# A minibinder against 3-dehydroquinate dehydratase

The target, 3-dehydroquinate dehydratase from Pseudomonadota: MHLAYVSLPGRGANDRFLAAIAERAQAAGLRLAGTVQVNIQREGRIKCDMDLRVLPGGPVLRISEDRGNGARGCRLDAGVLEAAVLGVTAALPGADLLLVNKFGKQEADGRGFAPLIAEALSRGIPVLAGVNGLNLPAFQAFADGLAAPLAADQALVMDWCRRVCRLQPA

The starting binder, 65 residues long: MSKEEREKLNEKLFILVLKSFNMSKEKVRKEAKKILKEFGIDPEEVKKLKISDRPKRLVARYLLQ

The site combined helical target residues, including A118, L121, S122 and F142, with the loop residues M1, G110, D144 and L146. The binder laid helix 1 across this surface and met D144 with the start of helix 4. Every structure and binding outcome here was predicted, with no affinity measurements behind it. Each round was compared with the working design, the best one up to that point.

## The face of helix 1

The first round, I15->L, was predicted to impair binding. The binder's I15 had rested against the target's L121 and S122, and with leucine there was no reliable model of the complex. The two side chains are the same size but branch differently, so shape probably mattered here.

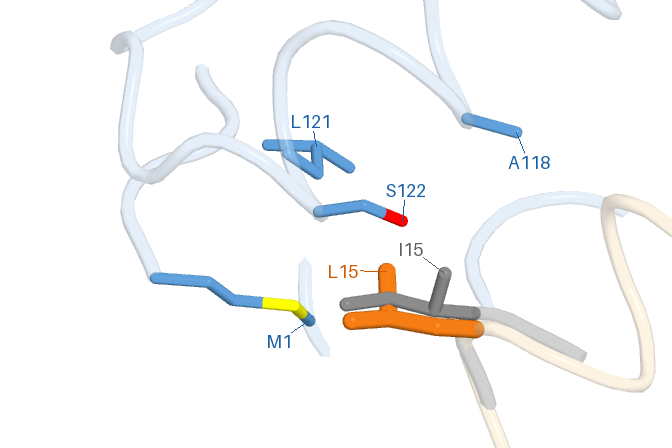
The I15->L swap near target M1, A118, L121 and S122, with the old side chain in gray, the new one in orange and target residues in blue. These views use one predicted model apiece and draw its polar contacts as dashes; the description keeps to bonds found in a majority of the models.

L18->Q was expected to reduce affinity sharply. Leucine had nestled against the target's A118 and F142, whereas the glutamine variant could not be placed with confidence. A polar amide would likely pay to shed its water on such an oily patch.

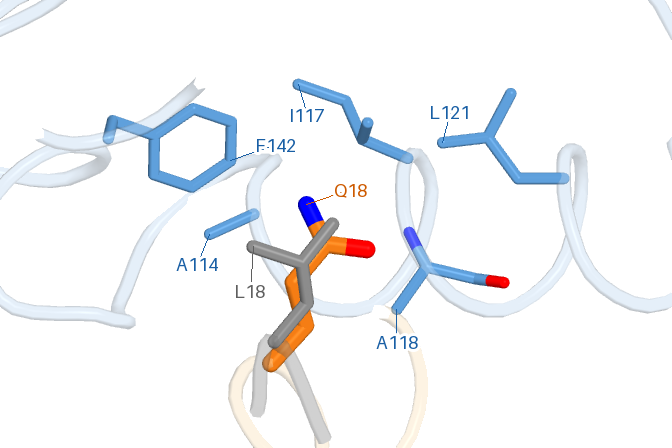
L18->Q, laid onto the earlier pose, with target A114, I117, A118, L121 and F142.

The calculation strongly disfavored E11->K. Glutamate had lain against the target's M1 and hydrogen-bonded to its backbone, and lysine left the binding mode uncertain. Its side chain cannot accept a hydrogen bond, and its positive charge may have been unwelcome near the target's amino terminus.

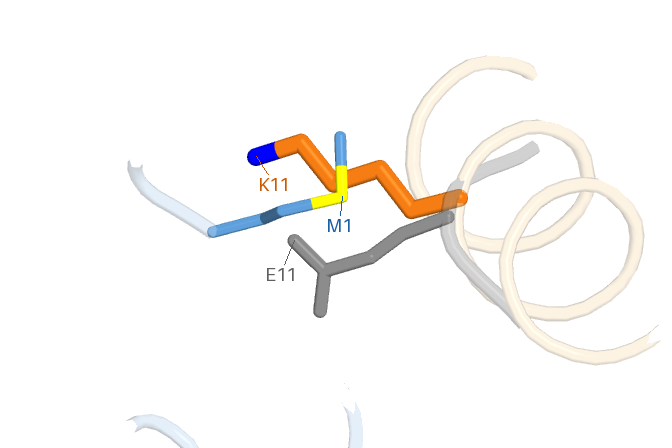
E11->K beside target M1.

## Around the target's F142 and D144

In helix 4, R54->M was predicted to weaken binding. Arginine had hydrogen-bonded to the backbone of the target's F142, while lying against D144 and bonding to it through its own main chain. Methionine produced no dependable pose, plausibly because it kept the length but lacked a charged, hydrogen-donating tip.

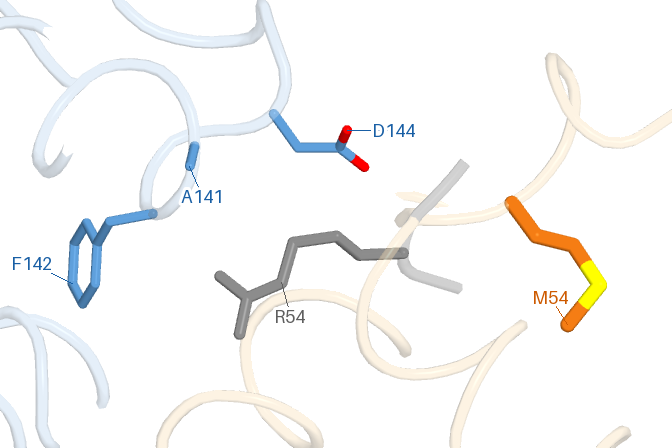
R54->M, superimposed on the earlier pose, with target A141, F142 and D144.

Back on helix 1, F14->Y was computed to be unfavorable. The phenylalanine ring had sat among the target's M1, A143, D144 and L146. No trustworthy arrangement emerged with tyrosine, suggesting that this niche had little room or no partner for an added hydroxyl.

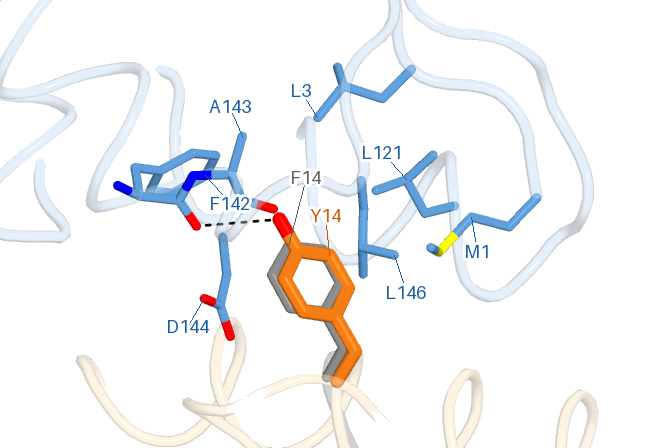
F14->Y among target M1, L3, L121, F142, A143, D144 and L146.

## Along helix 1, from position 11 to 21

F21->Q left predicted binding about the same. The ring had leaned on the target's D109 and G110, which glutamine only grazed, while the binder's R54 gained a hydrogen bond to the backbone of A141. Either the ring contributed little or the new bond offset its loss. The working design kept F21.

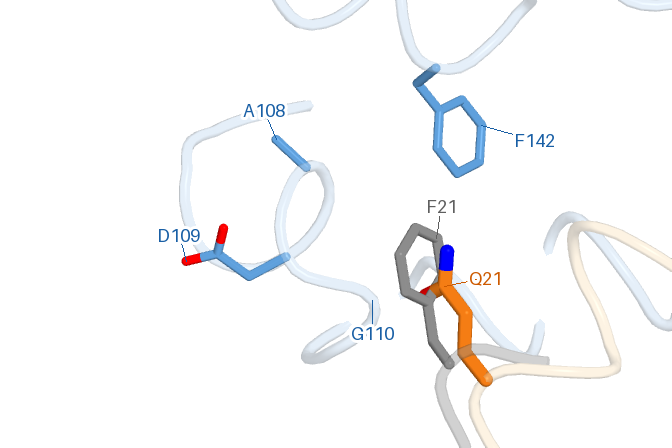
F21->Q near target A108, D109, G110 and F142.

The next round paired E11->K with L18->M and was predicted to impair binding severely. It altered both the binder's link to M1 and its packing against A118 and F142, and no convincing complex resulted. The lysine had already been very costly alone, so this said little about methionine.

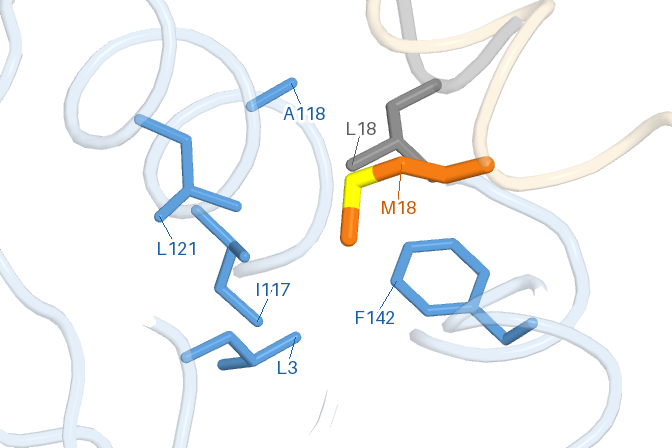
L18->M from the paired swap, with target L3, I117, A118, L121 and F142.

On its own, L18->M was expected to reduce affinity, and again the pose was uncertain. Methionine is hydrophobic, but longer and more flexible than leucine. Taken with the glutamine result, this suggested that the patch at A118 and F142 preferred a compact, branched hydrocarbon.

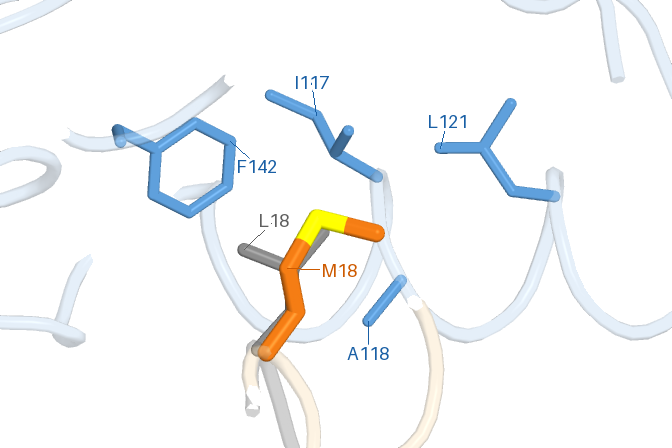
L18->M alone, with target I117, A118, L121 and F142.

Combining F14->L and F21->L was disfavored by the calculation. The binder gave up the ring between M1 and L146 and the ring beside G110, and its placement became doubtful. Since position 21 had tolerated glutamine, F14 seemed the likelier loss, but neither leucine was tried separately.

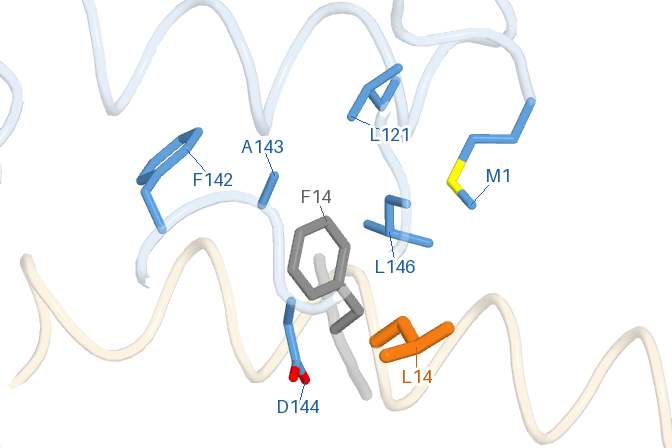
F14->L with target M1, L121, F142, A143, D144 and L146.

E11->D was predicted to improve binding and entered the working design. Like glutamate, aspartate touched the target's M1 and hydrogen-bonded to its backbone. Elsewhere, the binder's loop residue S52 gained a hydrogen bond to D144. The shorter acid may have held the same contact with less flexibility, or let the binder settle a little differently.

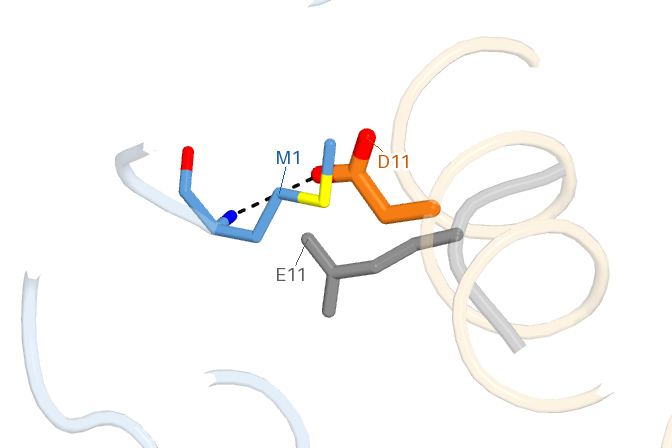
E11->D beside target M1.

## Facing the target's A118 helix

K19->L was computed to be favorable and was carried forward alongside D11. Lysine had formed a salt bridge with the target's E119 in the starting model, but in the working design it only rested on A118. Leucine kept that contact. A nonpolar side chain probably suited the alanine's methyl group better than a charged one without a steady partner.

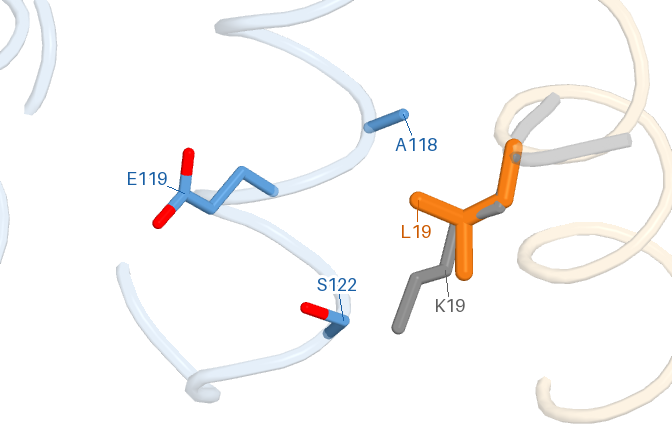
K19->L near target A118, E119 and S122.

I15->V was predicted to weaken binding greatly. By then isoleucine touched the target's M1 as well as L121 and S122, and valine gave no reliable pose. It branches like isoleucine but is one carbon shorter, so it may have left a gap.

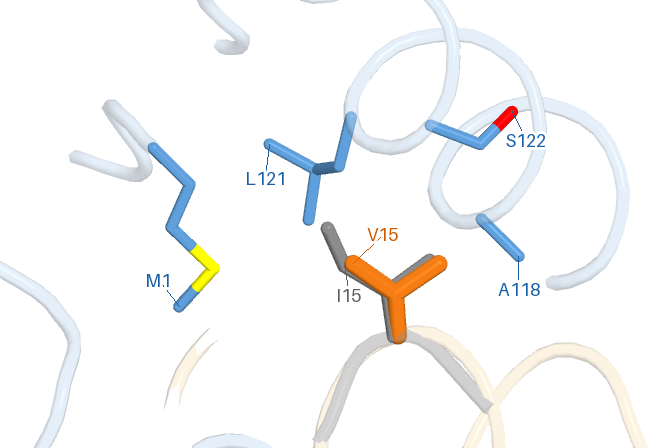
I15->V, overlaid on the earlier pose, with target M1, A118, L121 and S122.

The calculation heavily disfavored N22->L, which also left the complex poorly defined. The binder's asparagine had originally hydrogen-bonded to the backbone of G110, but in the working design it merely brushed the target's G110 and P115. Such light contacts did not explain so large a penalty.

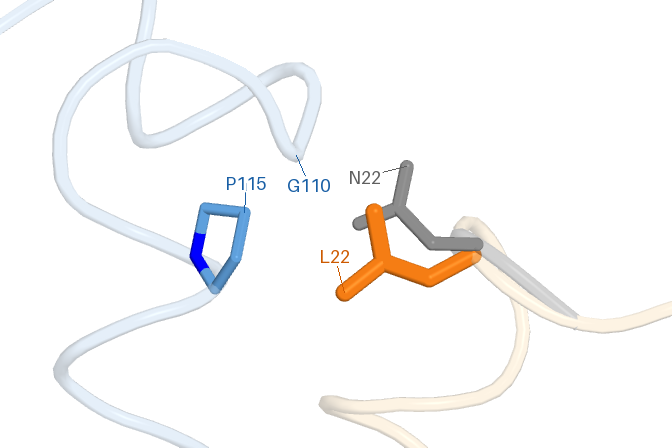
N22->L, laid onto the earlier pose, with target G110 and P115.

## Beside the target's M1 and G110

D11->N was expected to reduce affinity. Asparagine still lay against the target's M1, but the hydrogen bond to its backbone disappeared. Because the swap removed the charge while preserving the shape, it pointed to the carboxylate as the useful feature, consistent with the earlier lysine result.

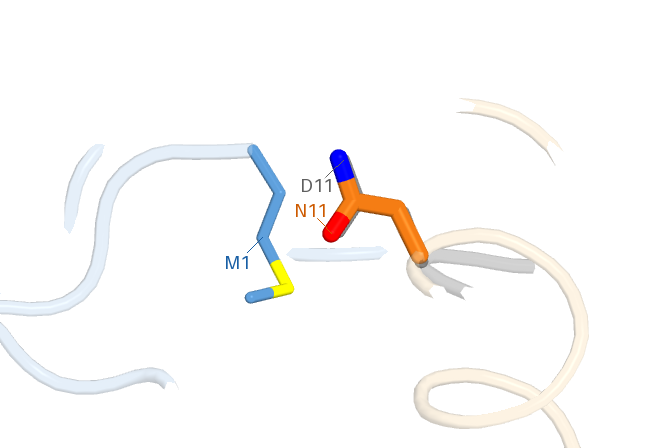
D11->N beside target M1.

I15->M was computed to be highly unfavorable. Isoleucine's packing against M1, L121 and S122 gave way to an uncertain pose. Leucine, valine and methionine had now all fallen short, implying that this spot needed both the bulk of isoleucine and its branch close to the backbone.

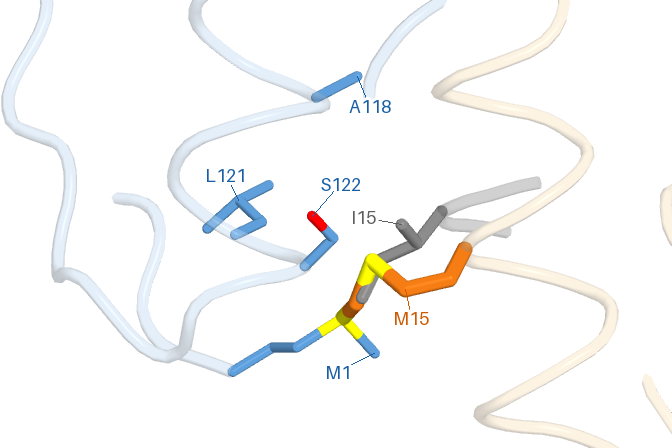
I15->M with target M1, A118, L121 and S122.

F21->P was predicted to impair binding. Phenylalanine had touched the target's G110, whereas proline made no lasting contact, and the binder's F14 lost its contact with F142. As glutamine had been tolerated here, the likely cause was proline's disruption of the helical backbone.

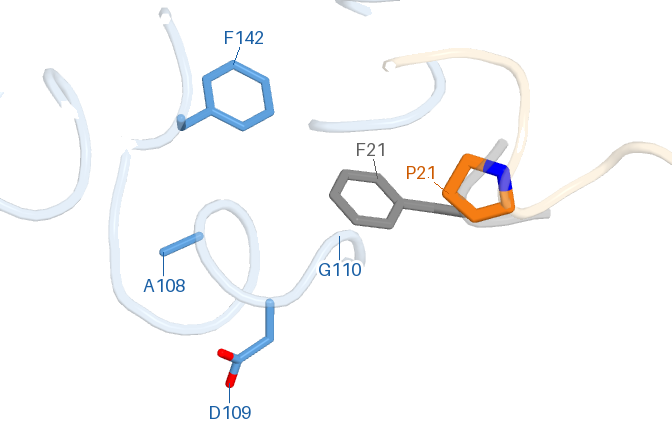
F21->P near target A108, D109, G110 and F142.

## The target's D144 and L146 loop

Together, N10->Q and R54->K were predicted to strengthen binding, and both were kept. On helix 1, asparagine had scarcely reached the target's L146, and the longer glutamine settled against it. On helix 4, lysine retained the packing and main-chain bond to D144, but hydrogen-bonded to the backbone of A141 where arginine had used F142. The binder's S52 also came to rest on L146, while F14 lost touch with F142. Fuller coverage of L146 may have helped, as may the lysine's new bond, but neither swap could be credited alone.

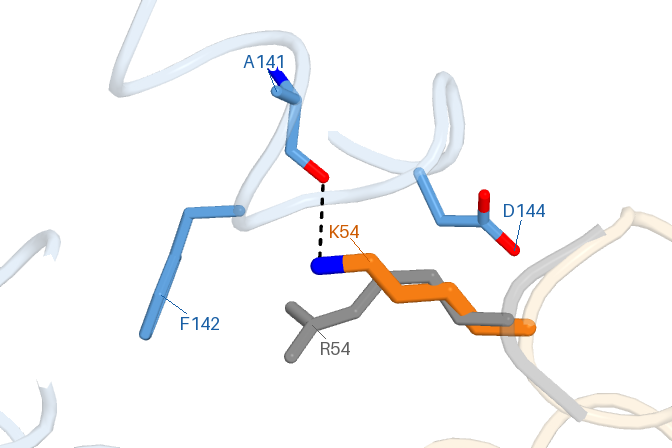
R54->K with target A141, F142 and D144.

## What the target wants from a binder

The best design overall carried N10->Q, E11->D, K19->L and R54->K. Its interface was modelled with confidence, and it was predicted to bind far better than the starting binder.

Its sequence: MSKEEREKLQDKLFILVLLSFNMSKEKVRKEAKKILKEFGIDPEEVKKLKISDKPKRLVARYLLQ

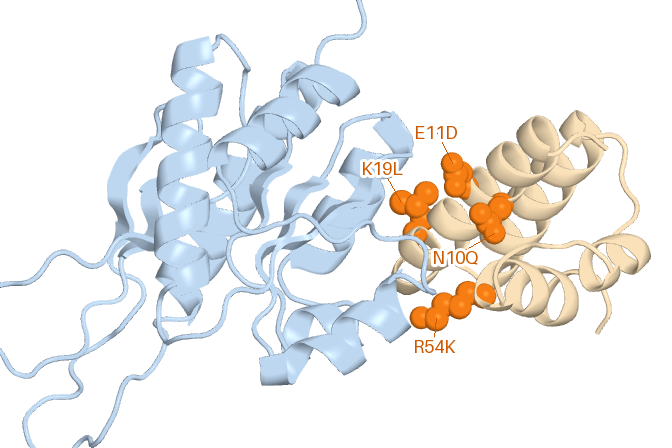
The final complex, with the target in pale blue, the binder in pale orange and the side chains that differ from the start as orange spheres.

The predictions favored a closely fitted hydrophobic face on the binder's helix 1: F14 among the target's M1, A143, D144 and L146, I15 against M1, L121 and S122, and L18 on A118 and F142. Leucine at position 19 extended that face over A118.

Around it, they favored a short acid at binder position 11 to bond with the backbone of M1. At position 54 they favored a basic side chain able to reach the backbone of A141 or F142, with lysine supported only in combination with Q10 on L146. The binder's S52 and the main chain of D53 and K54 held the target's D144, although D53 also placed a like charge nearby, which no round tested.

The calculations argued against even conservative swaps at positions 14, 15 and 18, against lysine or asparagine at 11, and against leucine at 22 or methionine at 54. Position 21 could give up its ring for glutamine with little predicted change, but proline there was disfavored.